Binding this site means covering two kinds of surface at once. The target, a sulfurtransferase from a Porticoccaceae bacterium, presents aromatic and greasy side chains that would rather be out of water, and among them sit lysines, an arginine and a glutamate whose charges need partners. A binder that is only greasy leaves those charges unanswered; one that is only charged leaves the greasy patches exposed.

The target, possibly one domain of a longer protein: MVNSNKNLKKLDSWNSHVAEAFADELQIAFQEEHLEIVKLARSFFDEYGFSPSLRPLCKYIALNLETKKANGLYLNKLFPGSPAKNIAYIAGIPKPKNCL

The starting binder, a minibinder of 84 residues: QEEEEEEAEEFFDALDDDLLDDGNASRADLIMSALFSLIIKYEKKKKRLKKNGGSAEAIERIERKIRELIEIMRRIVEANEQEQ

Backbone model:
């Protein structure tokens, strides 16, 4: 399976099995803690029309899940390196924009 | 007039808070984060207004501000995409 979401729309044919395959490409051992974050990233995209960067995603997690998971340290443990980019890849949503 | 000045101050307060928290975020990421924080504040204000029996016109004014903020965020995202 290949995620080619370079500035493209959300992948509609997506489920937990697809997400696990994408996580495997990033060498991330996909678990339920990853899935709940990835689902929230997709929900964010559905609600606002763009992919969340790290800070907006954390605020969204605090609002819709748990504040103790709403920080960069927690997200970097689950999605090492570039958390917002890796989350978007696994979620099948476009890469978040971090450059102006 | 006073609502516009308060909104601007809230935006800059949220931006300053984000800068103090992280230290390494890009300028665009900080601006997007501050805009989203403002959306959250307006969503909460709308919820309180509905609970307190606020007028439909007051609620609609808040909804319009939320839509304007979302549109600003979308334009920033679109501008970055076209520059790549």
């Amino acid at each position: 399976m290949v995620n080619s979401n370079k500035n493209l729309k959300k992948l509609d044919s997506w489920n937990s099995h697809v997400a696990e395959a994408f996580a495997d490409e990033l060498q991330i051992a996909f678990q339920e803690e990853h899935l709940e974050i990835v689902k929230l990233a997709r929900s964010f995209f559905d609600e606002y029309g763009f992919s969340p960067s790290l800070r907006p995603l954390c605020k969204y997690i605090a609002l819709n899940l748990e504040t103790k998971k709403a920080n960069g340290l927690y997200l970097n443990k689950l999605f090492p390196g570039s958390p917002a980019k890796n989350i978007a890849y696994i979620a099948g949503i476009p890469k978040p924009k971090n450059c102006l | 007039q006073e609502e516009e000045e308060e909104e601007a101050e809230e935006f800059f307060d949220a931006l300053d808070d984000d800068l103090l928290d992280d230290g390494n975020a890009s300028r665009a990421d900080l601006i997007m984060s501050a805009l989203f924080s403002l959306i959250i504040k307006y969503e909460k204000k709308k919820k309180r207004l509905k609970k307190n029996g606020g007028s439909a016109e007051a609620i609609e004014r808040i909804e319009r501000k939320i839509r304007e903020l979302i549109e600003i965020m979308r334009r920033i995202v679109e501008a970055n995409e076209q520059e790549q």

On the target, helices supply F44, E47, Y48, R55, P56, K59, Y60 and L63, while loops supply G49, F50, K97, N98 and L100. Everything reported here, structures and changes in binding alike, is computed, not measured. The starting binder has no reliable modelled placement on the target, so its contacts cannot be read. Each mutant is built on the incumbent, the best design so far, and compared with it.

If E is changed to K at position 43 and R to Q at position 74, the binder is predicted to bind the target better. This mutant becomes the incumbent. Its placement is now readable: on binder helix 3, K43 forms a salt bridge with target E47 and lies against L63; on helix 4, the side chain of Q74 hydrogen-bonds to the backbone of target Y48 and rests on F50. A plausible reason is charge, since a lysine suits E47 where the original glutamate would have repelled it. The two edits are not separated.

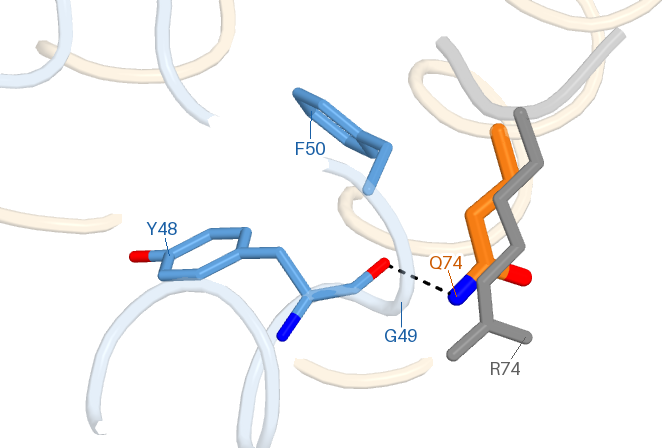
The R to Q edit at binder position 74, with the old side chain in gray, the new one in orange, and target residues Y48, G49 and F50 in blue. The close-ups each come from a single predicted structure, whose polar contacts are dashed; the description keeps to bonds found in a majority of the models.

The thing to know about I to M at position 39 together with I to S at position 40 is that the pair is predicted to weaken the interaction with the target by a large margin. The incumbent stays. Both residues sit on binder helix 3, where I39 covers target Y48 and I40 covers L63. The mutant has no dependable placement, so its new contacts are unknown. Serine is small and polar, probably a poor cover for greasy L63, but the model cannot say how much of the loss belongs to either edit.

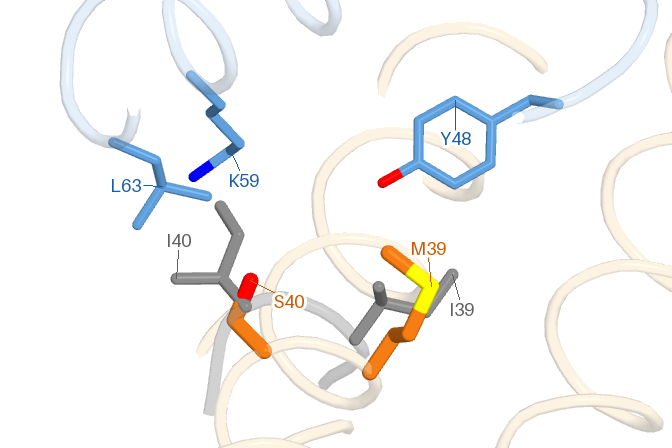
The I to S edit at binder position 40 and the I to M edit at position 39, near target residues Y48, K59 and L63.

What is modeled next is D to W at position 22 with I to W at position 40, and the pair appears to leave binding to the target about unchanged. The incumbent is kept. On helix 2, D22 gives up a salt bridge with target R55, and W22 finds no lasting contact. On helix 3, W40 still covers L63, as I40 did. Elsewhere, binder S33 loses its hydrogen bonds to K59, and F36 loses Y60. The preserved greasy contact at L63 may help offset these losses, though the contacts do not settle it.

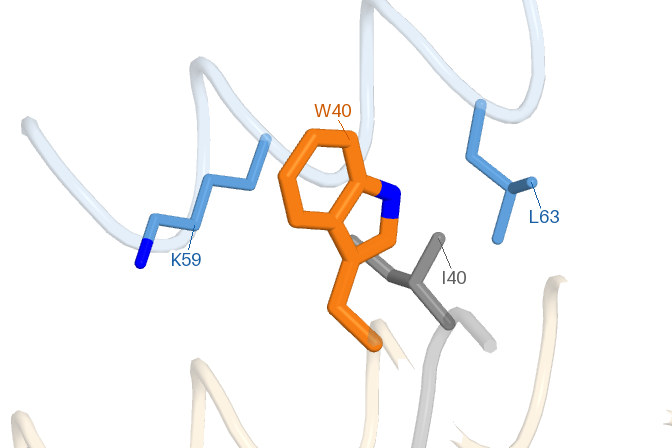
The I to W edit at binder position 40, near target residues K59 and L63.

It is binding to the target that is assessed for the mutant with N to K at position 24 and D to E at position 29; it is predicted to bind more strongly than the incumbent, and replaces it. K24, in a loop, touches nothing steadily, just like N24 before it. At the start of helix 3, D29 only grazes target R55, whereas E29 lies against L100. The binder also shifts on the target, and the backbone hydrogen bond from S33 to K59 is lost. Glutamate's longer side chain probably helps it reach L100, but the edits were made together.

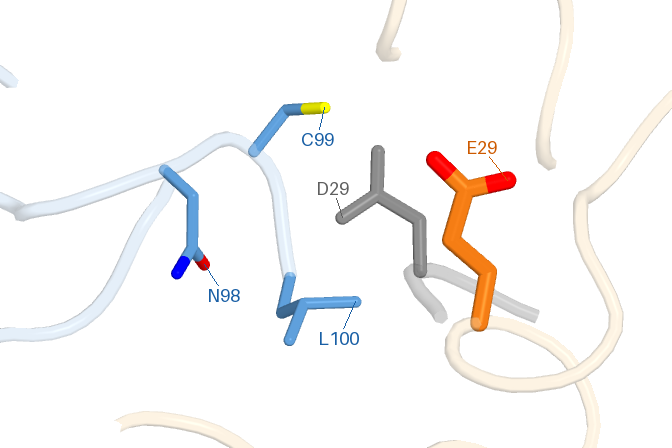
The D to E edit at binder position 29, near target residues N98, C99 and L100.

D to M at position 17 and M to G at position 32 in the binder: likely a far poorer binder than the incumbent, which stays in place. Position 17, on helix 2, has no steady target contact with either residue. On helix 3, M32 covers target F50 and L100, while G32 has only a glancing contact with L100. The binder shifts, M73 moves onto L100, and N80 trades L100 for C99. Glycine has no side chain to fill the space between F50 and L100, which probably accounts for much of the loss.

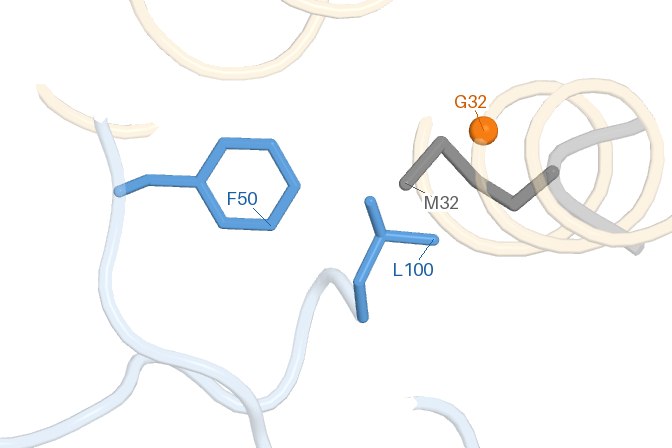
The M to G edit at binder position 32, near target residues F50 and L100.

If D is changed to E at position 17 and M to F at position 32, the binder is predicted to bind the target about equally well. The incumbent is retained. E17 is as free of steady contact as D17. F32 keeps the cover M32 gave to target F50 and L100 and adds P56. Binder F12 also gains contact with K59 and L63, and the backbone of L15 gains a hydrogen bond to R55. Phenylalanine is large and greasy like methionine, which likely explains why it can stand in; why the added contacts bring no predicted gain is unclear.

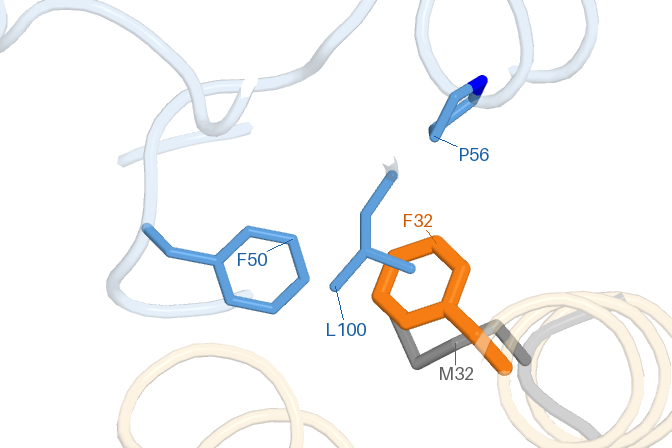
The M to F edit at binder position 32, near target residues F50, P56 and L100.

The thing to know about D to K at position 21 together with K to L at position 43 is that the mutant is predicted to interact far more weakly with the target. The incumbent stands. D21, on helix 2, had no steady contact to lose. K43, on helix 3, had its salt bridge with target E47, and leucine carries no charge to replace it. That is the likelier source of the loss, but the mutant has no trustworthy placement, and the new lysine at 21 cannot be cleared.

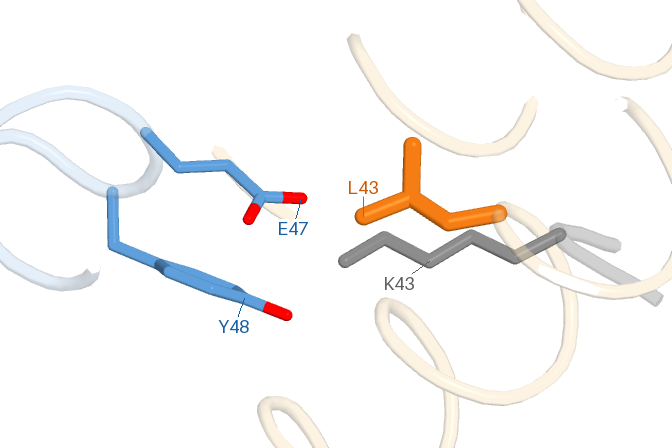
The K to L edit at binder position 43, with the mutant laid onto the earlier design's pose near target residues E47 and Y48.

What is modeled here is K to V at position 43 with V to I at position 77, and the mutant appears to have far poorer binding to the target. The incumbent is unchanged. K43 again starts from its salt bridge with target E47, and V77, on helix 4, from packing against F50. No placement can be relied on afterward. Valine, like leucine, cannot pair with E47, so the missing charge is again a reasonable suspect; V to I at 77 is a modest change in size, but its share is untested.

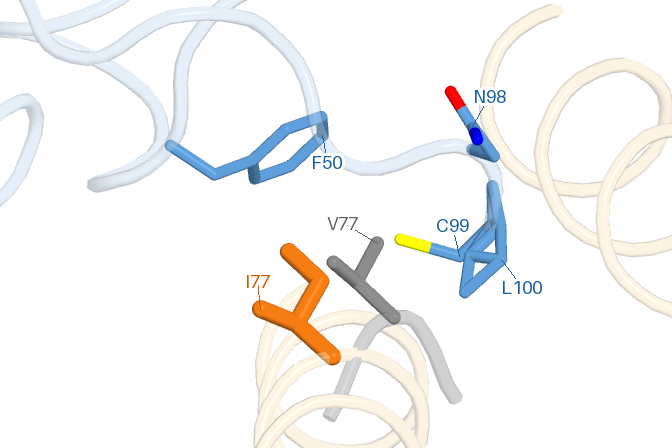
The V to I edit at binder position 77, near target residues F50, N98, C99 and L100.

It is binding to the target that is assessed for the mutant with A to F at position 8 and E to A at position 81; it is predicted to bind more strongly than the incumbent, and takes its place. F8, on helix 1, has no steady target contact, and neither did A8. On helix 4, A81 still rests on target K97, as E81 did. Around it, binder E78 now packs on K97 and forms a salt bridge with it, and A28 reaches L100, while Q74 loses Y48. Perhaps the smaller alanine leaves E78 room to pair with the lysine.

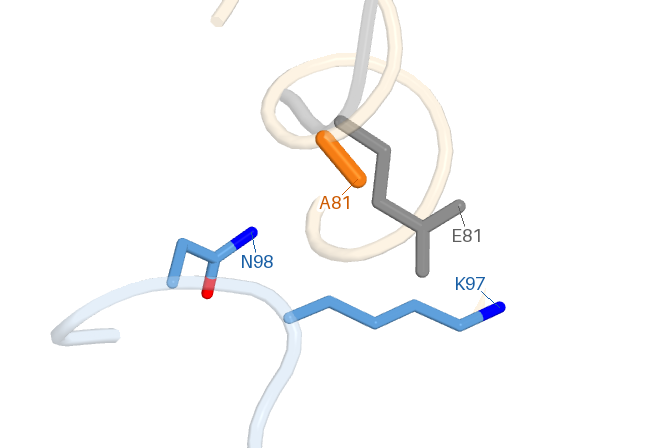
The E to A edit at binder position 81, near target residues K97 and N98.

A to L at position 28 and A to L at position 81 in the binder: likely a far poorer binder than the incumbent, which is kept. Both leucines hold their old contacts, L28 with target L100 and L81 with K97. The losses lie elsewhere: E29 moves from L100 to C99, Q74 leaves F50, and V77 leaves K97. A new salt bridge from D18 and a hydrogen bond from S37, both to K59, do not compensate. The added bulk may crowd neighboring side chains, though which leucine matters more is unknown.

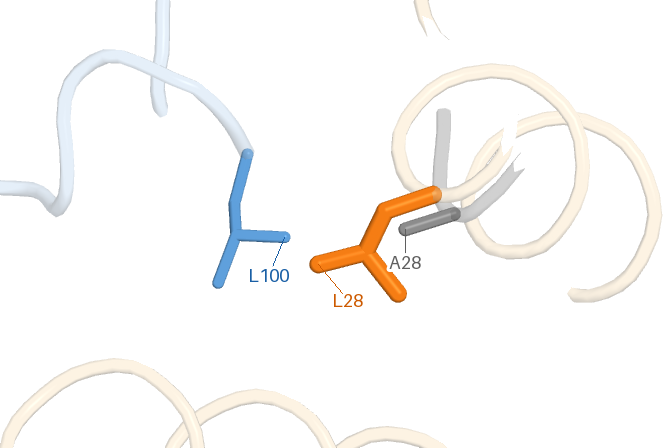
The A to L edit at binder position 28, near target residue L100.

If N is changed to L at position 80 and A to T at position 81, the binder is predicted to bind the target far worse. The incumbent remains. Both positions are on helix 4. N80 packs on target L100, but L80 ends up on C99; A81 packs on K97, but T81 hardly meets it. The binder shifts, A28 loses L100, Q74 loses F50, and V77 loses K97. A greasy residue at 80 would seem to suit L100, so polarity alone does not explain this result.

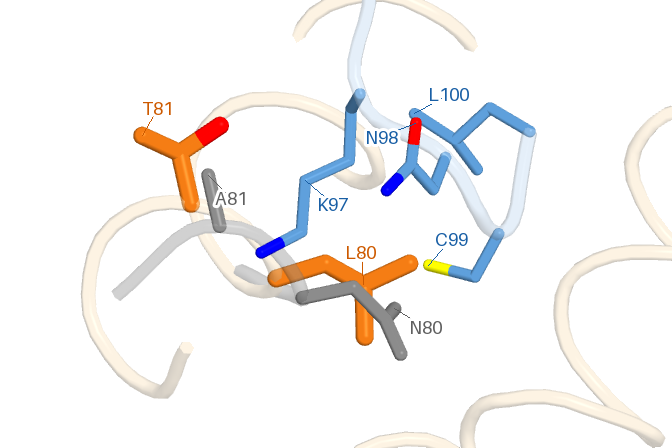
The N to L edit at binder position 80 and the A to T edit at position 81, near target residues K97, N98, C99 and L100.

The thing to know about E to D at position 78 together with A to P at position 81 is that the pair is predicted to leave the interaction with the target about as it was. The incumbent is not replaced. D78 keeps the salt bridge that E78 makes with target K97 but loses the packing against it. P81 has only light contact with K97 and N98, where A81 packed on K97. The likeliest reason for the small effect is that the acid at 78, and so its charge pairing, survives.

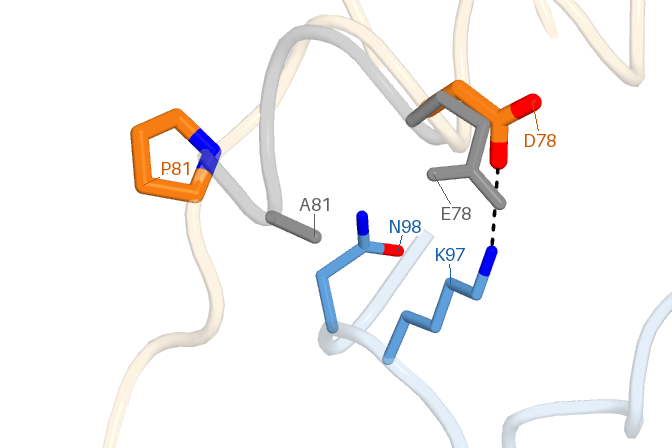
The E to D edit at binder position 78 and the A to P edit at position 81, near target residues K97 and N98.

What is modeled now is E to D at position 29 with F to S at position 36, and the mutant appears to bind the target far less well. The incumbent holds. D29 still packs on target L100 and adds a side-chain hydrogen bond to its backbone. F36, on helix 3, covers F44, Y48 and K59; S36 touches only P56 and K59. The binder shifts, and contacts from A28 to L100, E78 packing to K97 and the V77 backbone to N98 disappear. Small, polar serine is probably a poor cover for the aromatic pair F44 and Y48.

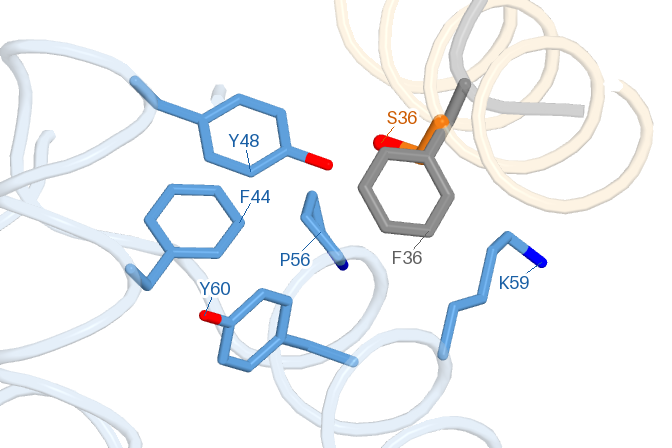
The F to S edit at binder position 36, near target residues F44, Y48, P56, K59 and Y60.

It is binding to the target that is assessed for the mutant with D to K at position 22, F to M at position 36 and N to E at position 80; it is predicted to bind more strongly than the incumbent, and succeeds it. K22 loses the salt bridge D22 made with target R55. M36 keeps F44, Y48 and K59 and adds Y60. E80 packs on L100, as N80 did. I39 gains Y48, while S33 loses its hydrogen bond to K59. Methionine is greasy enough to replace phenylalanine here, a likely contributor, but the three edits share the credit.

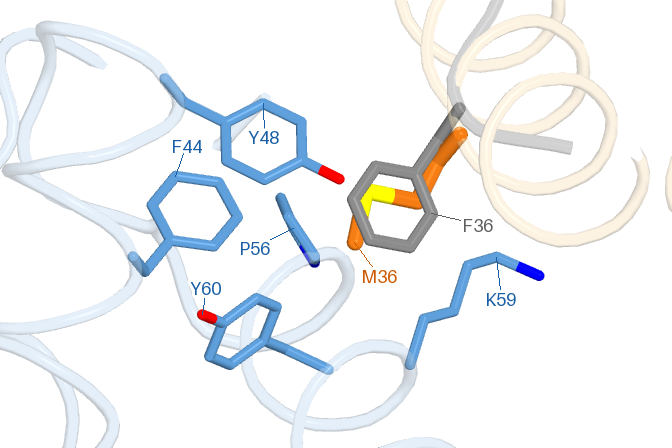
The F to M edit at binder position 36, near target residues F44, Y48, P56, K59 and Y60.

L to I at position 15 and M to N at position 32 in the binder: likely a far poorer binder than the incumbent, which carries on. Position 15, in a loop, has no steady target contact before or after. M32 covers target F50 and L100, and N32 keeps neither. The binder shifts; A28 loses L100, E78 loses its packing on K97, and the V77 backbone loses N98. Asparagine is polar and probably a poor match for two greasy neighbors.

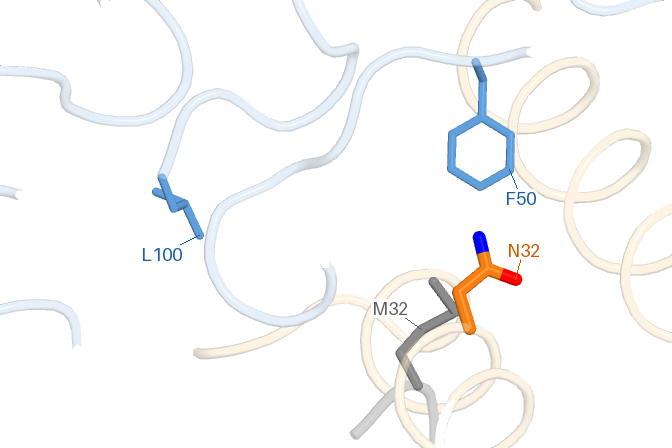
The M to N edit at binder position 32 in the mutant that also carries L to I at position 15, near target residues F50 and L100.

If M is changed to N at position 32 and K to R at position 41, the binder is predicted to bind the target far worse. The incumbent stays. K41 and R41, on helix 3, both lack steady target contact and carry the same charge. N32 once more loses target F50 and L100, the binder shifts, and A28 and E29 leave L100 while I39 leaves Y48. The polar asparagine is again the likelier cause.

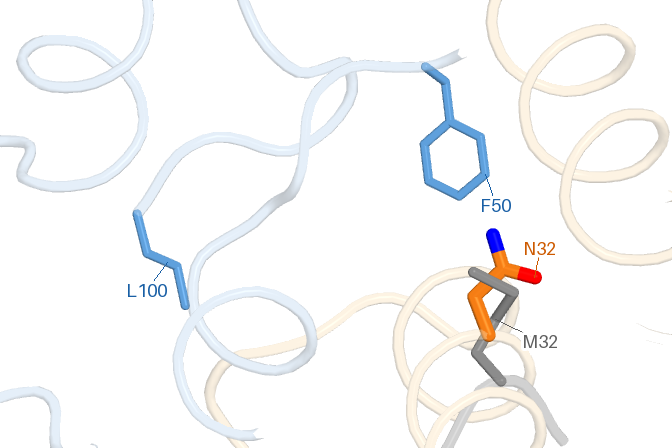
The M to N edit at binder position 32 in the mutant that also carries K to R at position 41, near target residues F50 and L100.

The thing to know about F to V at position 12 together with L to I at position 15 is that the pair is predicted to leave the interaction with the target about the same. The incumbent is kept. Neither position, on helix 1 and in the loop after it, has steady target contact before or after. The only change is that M36 trades target Y48 for P56. Swapping one greasy residue for another away from the interface probably costs little. Because L to I at 15 is tolerated here, it is an unlikely culprit in the earlier mutant that paired it with N32.

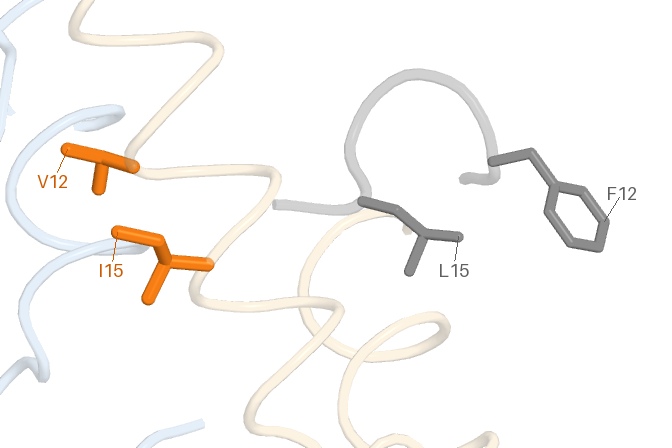
The F to V edit at binder position 12 and the L to I edit at position 15, with the old binder laid onto the new pose and no target residue close enough to be drawn.

What is modeled in this mutant is D to N at position 16 with M to F at position 32, and it appears to impair binding to the target severely. The incumbent is unchanged. D16, in a loop, forms salt bridges with target R55 and K59; asparagine has no charge with which to do so. The mutant cannot be placed with confidence. Since F32 was tolerated earlier, in a different incumbent, suspicion falls on the lost charge at 16, without proof.

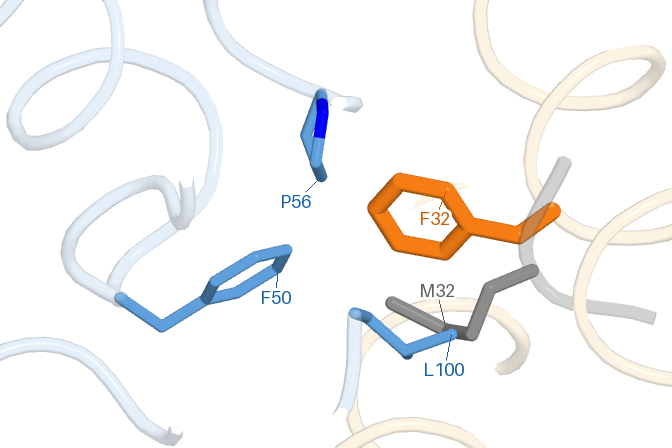
The M to F edit at binder position 32 in the mutant that also carries D to N at position 16, near target residues F50, P56 and L100.

It is binding to the target that is assessed for the mutant with L to M at position 19 and I to L at position 70; it is predicted to bind far less strongly than the incumbent, which stays. L19, on helix 2, packs on target R55, and I70, on helix 4, packs on Y48. Both replacements are greasy too, and the mutant has no reliable placement, so the contacts do not explain so large a loss.

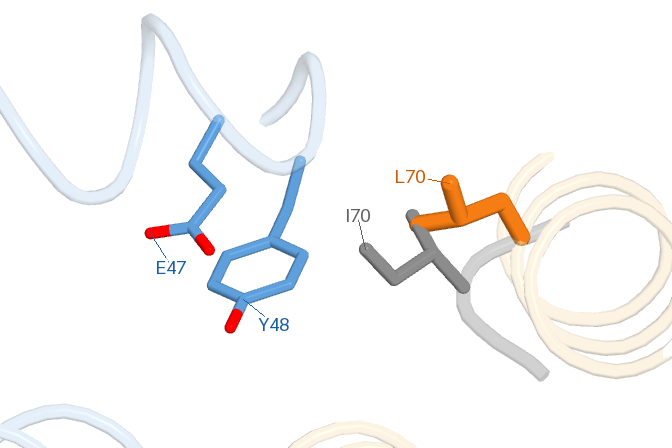
The I to L edit at binder position 70, near target residues E47 and Y48.

The best design overall is therefore the incumbent that gained K22, M36 and E80, which also carries F8, K24, E29, K43, Q74 and A81. It is predicted to bind far better than the starting binder.

The best design: QEEEEEEFEEFFDALDDDLLDKGKASRAELIMSALMSLIIKYKKKKKRLKKNGGSAEAIERIERKIRELIEIMQRIVEAEAQEQ

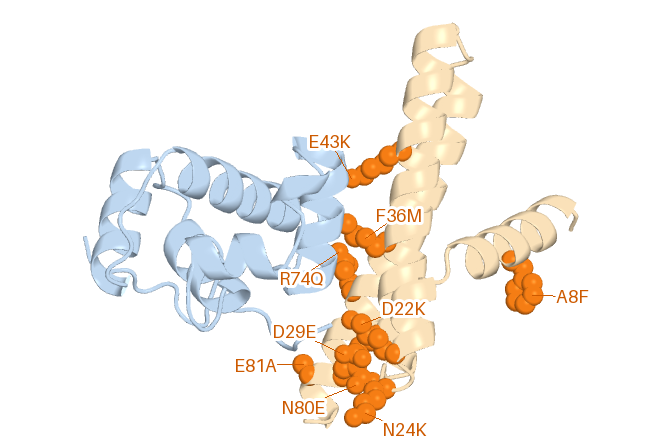
The whole modelled complex, with the target in pale blue, the binder in pale orange, and the side chains that differ from the starting binder as orange spheres.

What the predictions favor is a greasy center ringed by well-placed charges. At binder position 32, target F50 and L100 want a large greasy side chain: M serves, F can match it, and mutants with G or N fare far worse. At 36, F or M covers F44 and Y48, while S appears in a far poorer mutant. Isoleucines at 39, 40 and 70 and leucine at 19 are best left alone, though W at 40 was tolerated.

Charges matter where they meet a partner. The predictions favor K at 43 for E47, D at 16 for R55 and K59, and an acid at 78 for K97. The acid at 22 looks dispensable, since mutants that lose its bond to R55 hold steady or improve. E at 29 suits L100, and E or N at 80 is acceptable where L is suspect. At 81, small A is favored and P is tolerated, while L and T appear only in far poorer mutants.

Avoid, then, small or polar residues in the greasy center, uncharged ones at 16 and 43, and added bulk at 28 and 81. Most edits came in company, so these are leanings rather than isolated effects, strongest at 32 and 43, where different partners gave the same answer.